The starting design was a helical minibinder of 90 residues, set against a nuclear transport factor 2 family protein from Flavobacteriales.

Target: MKHLFIFCFIAISWLARAQVESNSILYKTILSKDSLLFNIGFNTCDISQFEALLSEQFEFFHDKSGISDRKKFLSDLKNGLCKSPETYQSRRELITEKTQVFPLYENGELYGAIQYGEHRFYEKMEGKAEQFASTAKFTHVWIIENGKWKLRSGLSYDHQK

Starting binder: MMTVEEMMEEVKEFVEGVADGELSKEEIKEELKIIRQELEDMSTDDLEEVLDRLLELKDEYSGEAHRVARKVIRAIMIGILRKLAQAIFE

Predicted starting complex, target first:
């Protein structure tokens, strides 16, 4: 008889998220860096974007292929995937509506941000049309280093084909 | 799980069948499809080993058999590149 009131109070408690609004300066800044890294860097094999944006202490955690440091990650791009773009290309598409950005503070001063999101990958093999390859969840840790945003850590997980 | 030796044996039999005129155009297409599927289950290290062996082996054949061997080599190269993409972000 009175269970409806309990339901209403429980529903209100669902909404506690610390993410910033999509029109905030921080959100736009992180999405701009994401675009440089992927729309320019990954999608066109412009390695210089990764060289500029990856922290010297960068680490990448993949749920199926393990851990890469900055040196290995750049080598796999430059000497592997991006060496033969005429044979095989990968394209990343951000699922923008699922992107969340969370500020990181120390003593009230912004020092970084966590970007949580999901993205799709497409592949193009020589002589074939581009096709869907996978989706994944990701977490990117962006840190301000000497006044510049750098990607300190990338986590890629829950890959679905 | 396909091993290096199993894949090499399958590819050798395939290419020799082409060289001997034993396979129709349709049978060649179907076998290439099967091989592409089997390559997906092989590790990058095993694919690189098969690639190295096929690069040497292909020169033992001419004509259509050589062209078919090169199609298998291309499929292996694509498989390696796909696995690298998956190891990076994909």
């Amino acid at each position: 008889m009175k269970h409806l009131f309990i339901f209403c109070f429980i529903a209100i408690s669902w909404l506690a998220r610390a993410q910033v609004e999509s029109n905030s300066i921080l959100y736009k800044t992180i999405l701009s860096k994401d675009s440089l890294l992927f729309n320019i860097g990954f999608n066109t094999c412009d390695i210089s974007q990764f060289e500029a944006l990856l922290s010297e202490q960068f680490e990448f955690f993949h749920d199926k292929s393990g851990i890469s440091d900055r040196k290995k990650f750049l080598s796999d791009l430059k000497n592997g995937l991006c060496k033969s773009p005429e044979t095989y290309q990968s394209r990343r598409e951000l699922i923008t509506e699922k992107t969340q950005v969370f500020p990181l503070y120390e003593n009230g001063e912004l020092y970084g941000a966590i970007q949580y999101g999901e993205h799709r990958f497409y592949e193009k093999m020589e002589g074939k049309a581009e096709q869907f390859a996978s989706t994944a969840k990701f977490t990117h840790v962006w840190i301000i280093e000497n006044g510049k945003w750098k990607l300190r850590s990338g986590l890629s997980y829950d890959h679905q084909k | 799980m396909m091993t290096v030796e199993e894949m090499m044996e399958e590819v050798k039999e395939f290419v020799e069948g082409v060289a001997d005129g034993e396979l129709s155009k349709e049978e060649i297409k179907e076998e290439l499809k099967i091989i592409r599927q089997e390559l997906e289950d092989m590790s990058t290290d095993d694919l690189e080993e098969v690639l190295d062996r096929l690069l040497e082996l292909k020169d033992e054949y001419s004509g259509e058999a050589h062209r078919v061997a090169r199609k298998v080599i291309r499929a292996i190269m694509i498989g390696i590149l796909r696995k690298l993409a998956q190891a990076i972000f994909e």

All structures and binding outcomes here were computed, and none was measured in an experiment.

The binder sat on the target mainly through the end of its fourth helix. Its Phe89 reached into an aromatic pocket lined by target Phe38, Phe42, Phe50, Phe60, Phe73 and Phe121, while its Ile88 lay against target Phe73, Asp76, Leu77 and Leu81. Binder Arg82 formed a salt bridge with target Glu123, and the terminal Glu90 hydrogen bonded to target Tyr88 and Ser90. All mutations below were in the binder.

## Variant 1: positions 81, 82 and 86

With leucine 81 to alanine, arginine 82 to isoleucine and glutamine 86 to valine, the design was predicted to bind worse. No reliable pose emerged, so the new contacts were unknown. Losing Arg82's salt bridge and trimming Leu81, which had rested on target Leu81, Thr87 and Tyr88, were plausible costs.

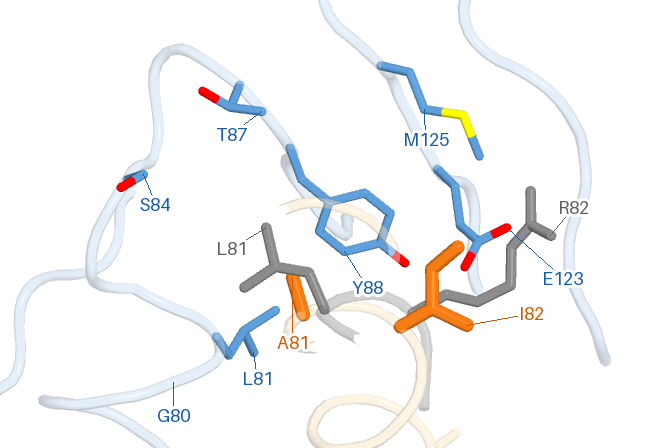
Leucine 81 to alanine and arginine 82 to isoleucine near target Leu81, Tyr88 and Glu123, with old side chains gray, new ones orange and target residues blue. Throughout, dashed lines are the polar contacts of just the one model drawn; the text counts only contacts that most of the models share.

## Variant 2: positions 78, 82 and 90

Isoleucine 78 to tryptophan, arginine 82 to threonine and glutamate 90 to aspartate gave what was expected to be a much weaker binder. Its placement was also uncertain. Threonine could not replace the salt bridge, and the shorter aspartate may have fallen short of target Tyr88 and Ser90.

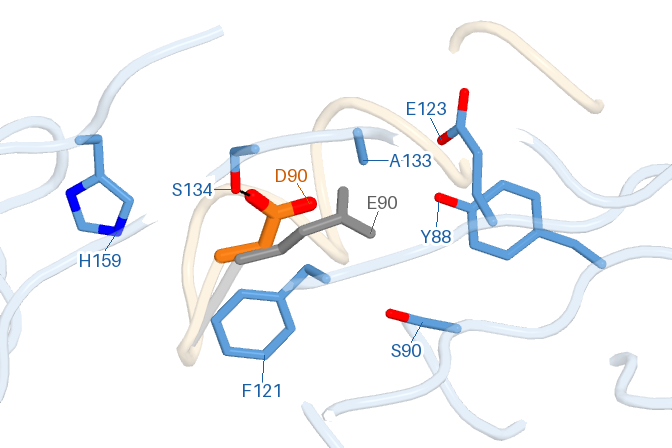
Glutamate 90 to aspartate near target Tyr88, Ser90 and Glu123.

## Variant 3: positions 14, 81 and 84

Combining phenylalanine 14 to leucine, leucine 81 to glutamine and leucine 84 to phenylalanine was predicted to make the design bind far better. Gln81 stayed against target Tyr88 and added hydrogen bonds to the target backbone at Leu81, Ser84 and Tyr88, which a leucine side chain cannot make. Phe84 spread across target Asp76, Gly80 and Leu81, where leucine had reached only Gly80. Position 14 lay outside the interface. The credit could not be divided, and all three mutations were carried forward.

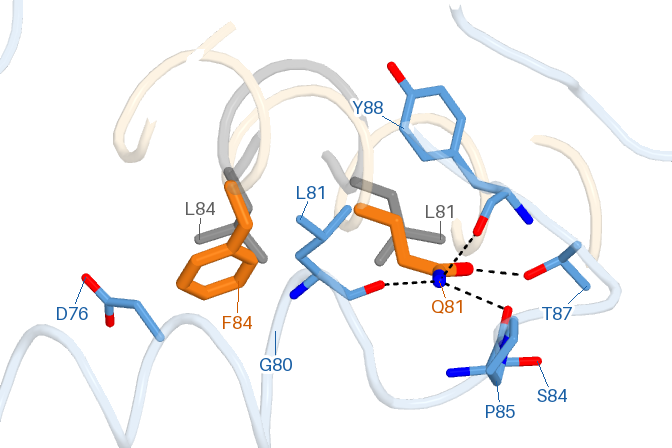
Leucine 81 to glutamine and leucine 84 to phenylalanine near target Gly80, Leu81, Ser84 and Tyr88.

## Variant 4: positions 77, 87 and 88

Methionine 77 to tyrosine, alanine 87 to methionine and isoleucine 88 to lysine left predicted binding about level with the best design so far, and were not kept. Tyr77 settled against target Lys83, Ser84 and Thr87, and Met87 reached target Lys64. Lys88 traded hydrophobic packing for a salt bridge with target Asp76, but approached the similarly charged Lys72. Gains and losses may have cancelled.

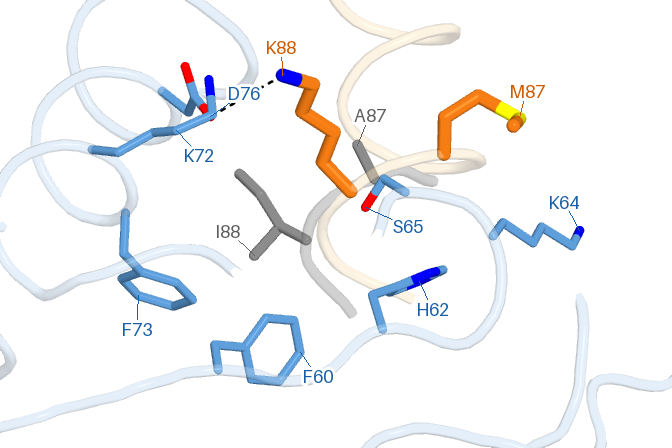
Isoleucine 88 to lysine and alanine 87 to methionine near target Lys64, Lys72 and Asp76.

## Variant 5: positions 85 and 90

A much weaker binder was expected from alanine 85 to tryptophan plus glutamate 90 to tyrosine. Trp85 made extensive contacts, including with target Ser90 and Phe121, previously partners of Glu90. Tyr90 lacked the hydrogen bonds to target Tyr88 and Ser90 and lay toward Lys161 instead. The bulky pair probably displaced a well-fitted terminus, a loss that extra contact did not repay.

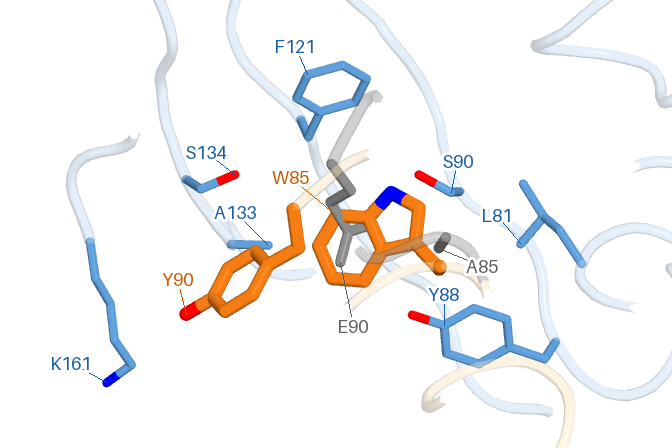
Glutamate 90 to tyrosine and alanine 85 to tryptophan near target Tyr88, Ser90 and Phe121.

## Variant 6: positions 88 and 89

After isoleucine 88 to leucine and phenylalanine 89 to tyrosine, the design was predicted to bind better, and both mutations stayed. Leu88 kept the same partners as isoleucine. Tyr89 retained most of the aromatic contacts, gave up target Phe50, and gained target His119 and His140, hydrogen bonding to the latter. A hydroxyl finding a polar partner within a greasy pocket was the likelier explanation, although it was not tested alone.

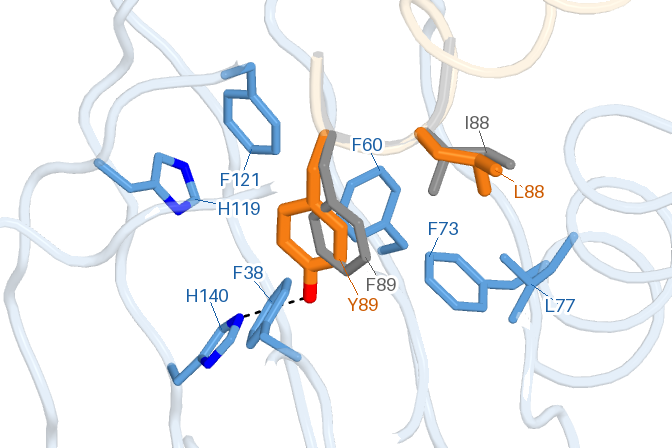
Phenylalanine 89 to tyrosine and isoleucine 88 to leucine near target Phe73, His119 and His140.

## Variant 7: positions 78 and 89

The variant with isoleucine 78 to leucine and tyrosine 89 to serine was predicted to bind far worse. Leu78 still touched target Thr87 and Met125. Ser89 made backbone hydrogen bonds, but packed only against target Phe121 and lost the bond to His140. Leaving the pocket largely empty was the probable cause.

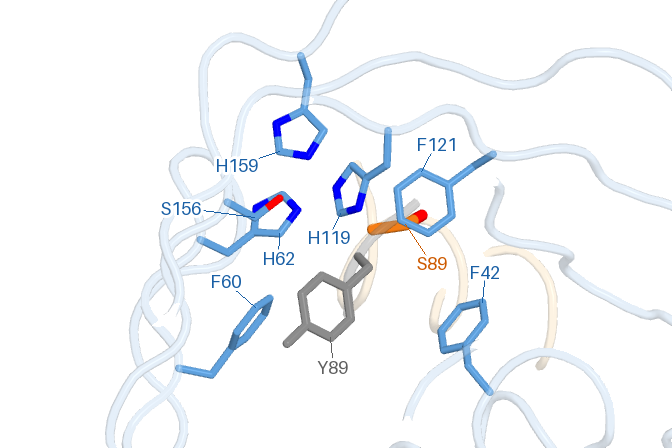
Tyrosine 89 to serine near target Phe42, Phe60 and Phe121.

## Variant 8: position 34

Isoleucine 34 to lysine made no appreciable difference to predicted binding and was dropped. Neither side chain at this second-helix position made lasting contact with the target.

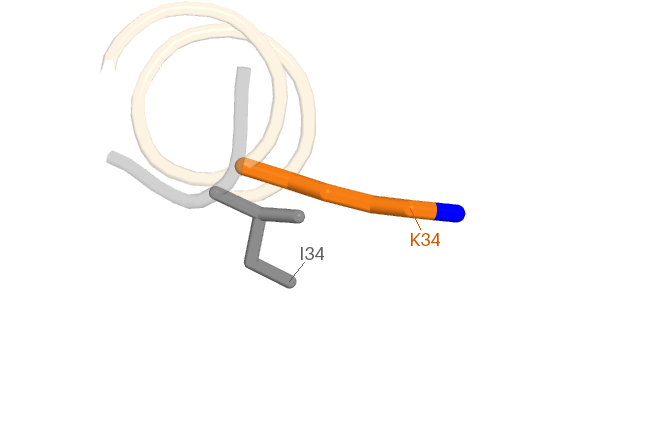
Isoleucine 34 to lysine, with no target residue close enough to draw.

## Variant 9: position 7

Methionine 7 to valine was expected to bind much as before, and was not retained. This first-helix position stayed clear of the target. Elsewhere, binder Arg74 came against target Glu126 without evident benefit.

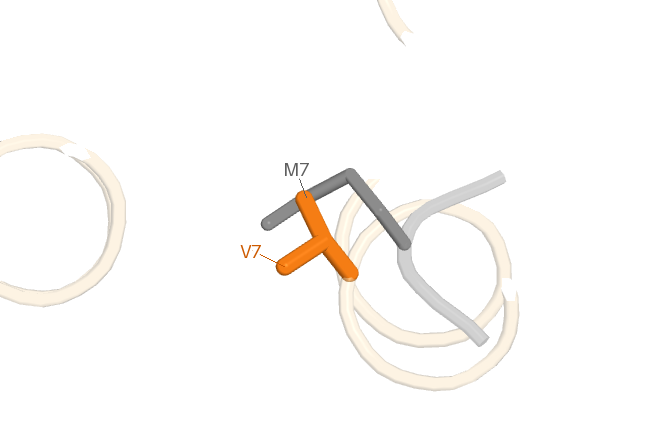
Methionine 7 to valine, with no target residue in range.

## Variant 10: positions 81, 88 and 89

Together, glutamine 81 to methionine, leucine 88 to isoleucine and tyrosine 89 to leucine were expected to make a far weaker binder. Met81 kept its packing but could not hydrogen bond to the target backbone as glutamine had. Ile88 held the same contacts. Leu89 still touched part of the pocket, yet missed target Phe73, His119 and His140. Hydrophobic bulk alone seemed a poor substitute for this combination of fit and hydrogen bonding.

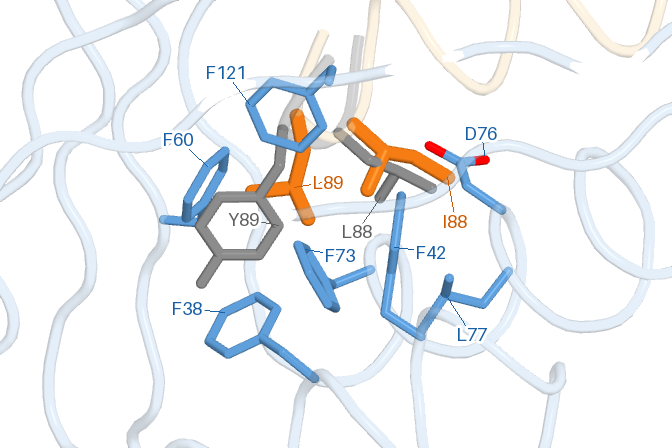
Tyrosine 89 to leucine and leucine 88 to isoleucine near target Phe38, Phe73 and Phe121.

## Variant 11: position 87

Predicted binding held steady with alanine 87 to glycine, so alanine remained. Both residues only grazed target Phe60, His62 and Ser65, suggesting that the methyl group contributed little.

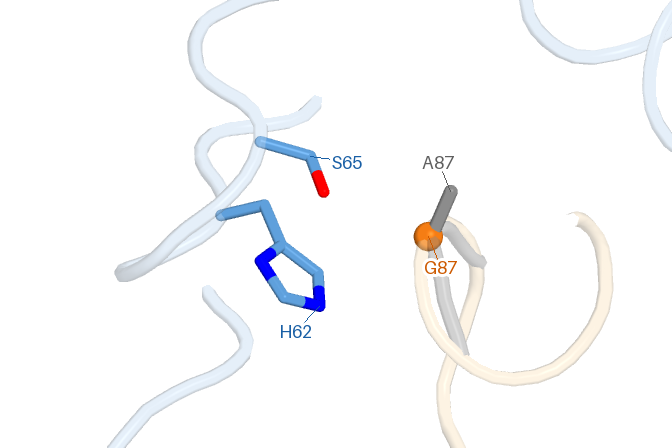
Alanine 87 to glycine near target His62 and Ser65.

## Variant 12: positions 44, 73 and 90

Threonine 44 to serine, isoleucine 73 to alanine and glutamate 90 to glutamine produced what was expected to be a stronger binder, and all were adopted. Binder positions 44 and 73 had no persistent target contacts. Glu90 had sat uncomfortably near the negative charge of target Glu123. The neutral, similarly sized Gln90 hydrogen bonded to that residue while preserving the bonds to target Tyr88 and Ser90. Turning repulsion into attraction plausibly explained the gain, though the other mutations could have contributed.

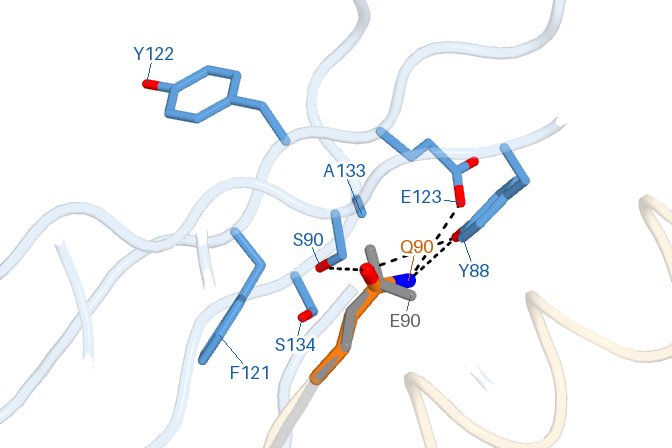
Glutamate 90 to glutamine near target Tyr88, Ser90 and Glu123.

## Variant 13: positions 10, 48 and 78

With glutamate 10 to valine, glutamate 48 to alanine and isoleucine 78 to alanine, the design was predicted to bind about equally well, and none was kept. Positions 10 and 48 were not steadily touching the target. Ala78 exchanged contact with target Thr87 and Met125 for Tyr88, suggesting that this position did not need a large side chain.

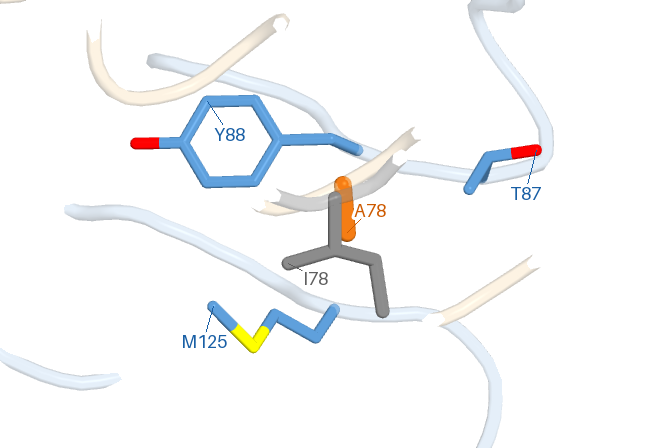
Isoleucine 78 to alanine near target Thr87, Tyr88 and Met125.

## Variant 14: positions 9, 24 and 55

No real change in binding was predicted for glutamate 9 to lysine, serine 24 to threonine and leucine 55 to isoleucine. These sites, in the first helix, a loop and the third helix, made no stable target contacts before or after. The mutations were left behind.

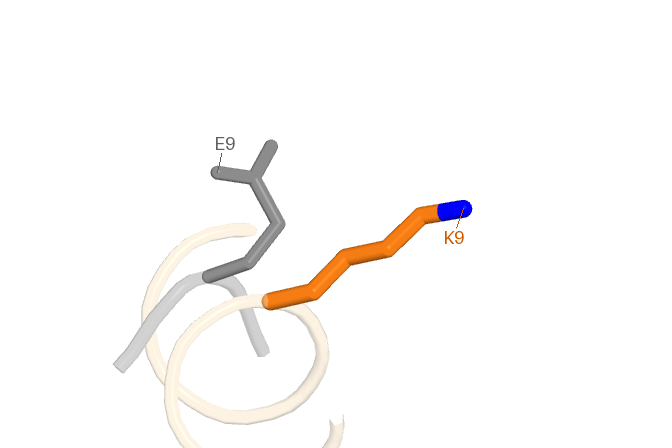
Glutamate 9 to lysine, with no target residue near enough to show.

## Variant 15: positions 77, 78 and 86

Methionine 77 to phenylalanine, isoleucine 78 to glutamate and glutamine 86 to arginine yielded a variant predicted to bind worse. Phe77 and Glu78 both lost touch with target Thr87, and Glu78 put a charge against the nonpolar target Met125. Arg86 merely preserved the backbone hydrogen bond to target His62. Binder Gln81 and Tyr89 also lost contacts, so the cost may have been spread along the helix.

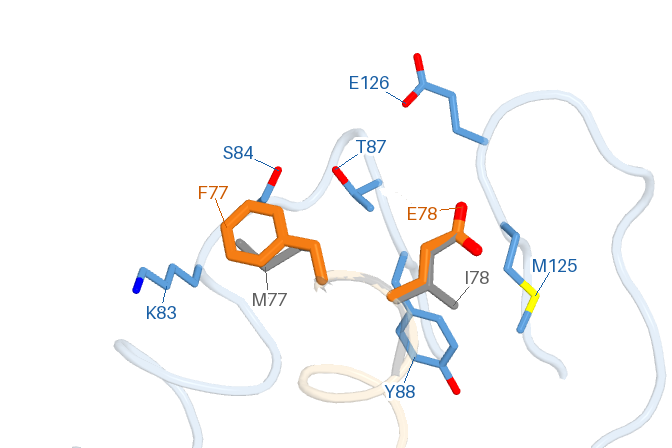
Methionine 77 to phenylalanine and isoleucine 78 to glutamate near target Lys83, Thr87 and Met125.

## Variant 16: position 68

Valine 68 to lysine was expected to give a stronger binder and was kept. Neither residue steadily touched the target, so direct contacts did not explain the result. Binder Glu48 gained a hydrogen bond to target Ser75, though it also neared the negative Asp76, hinting at an indirect shift in how the binder sat.

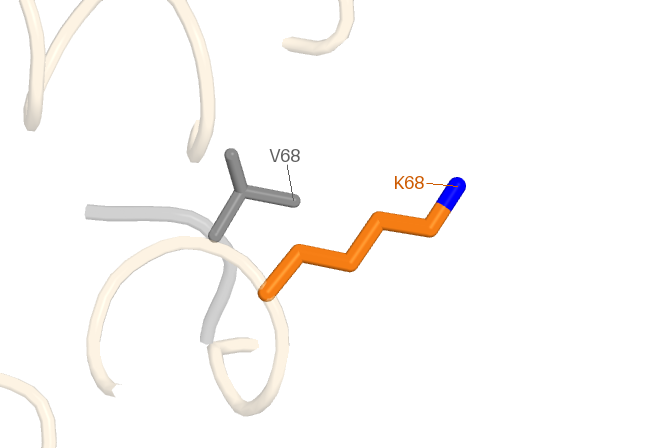
Valine 68 to lysine, with no target residue close enough to draw.

## The final design

The best design overall was variant 16, which also carried the mutations from variants 3, 6 and 12.

Final binder: MMTVEEMMEEVKELVEGVADGELSKEEIKEELKIIRQELEDMSSDDLEEVLDRLLELKDEYSGEAHRKARKVARAIMIGIQRKFAQALYQ

It was predicted to bind far better than the start, with a confidently modelled interface. Its third helix now contributed too, with Leu51 against target Gly80 and Lys83 and Asp52 forming a salt bridge to Lys83. Binder Arg74 paired with target Glu126.

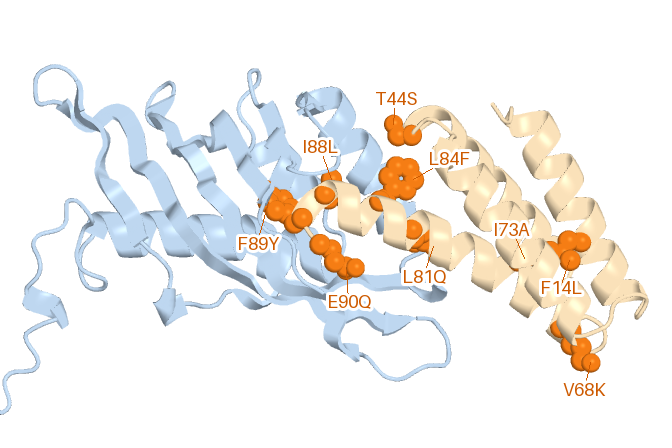
The final complex, with the target pale blue, the binder pale orange and side chains that differ from the start as orange spheres.

## What this target wants

The predictions favored an interface carried by the binder's C-terminal end. Position 89 did best as tyrosine, filling the aromatic pocket and hydrogen bonding to target His140. They also favored glutamine at 90 beside target Glu123, glutamine at 81 to engage the target backbone, phenylalanine at 84 over target Gly80, and leucine at 88, although lysine there was tolerated in one combination. Arg82 looked worth keeping, since both variants lacking it were predicted to bind worse. These preferences all came from grouped mutations and remained inferences.

The predictions argued against serine or leucine at 89, bulky aromatics at 85 and 90 together, and negative charge at 90 or possibly 78. Position 87 and most sites outside the interface appeared forgiving, though position 68 showed that a residue could affect predicted binding without touching the target.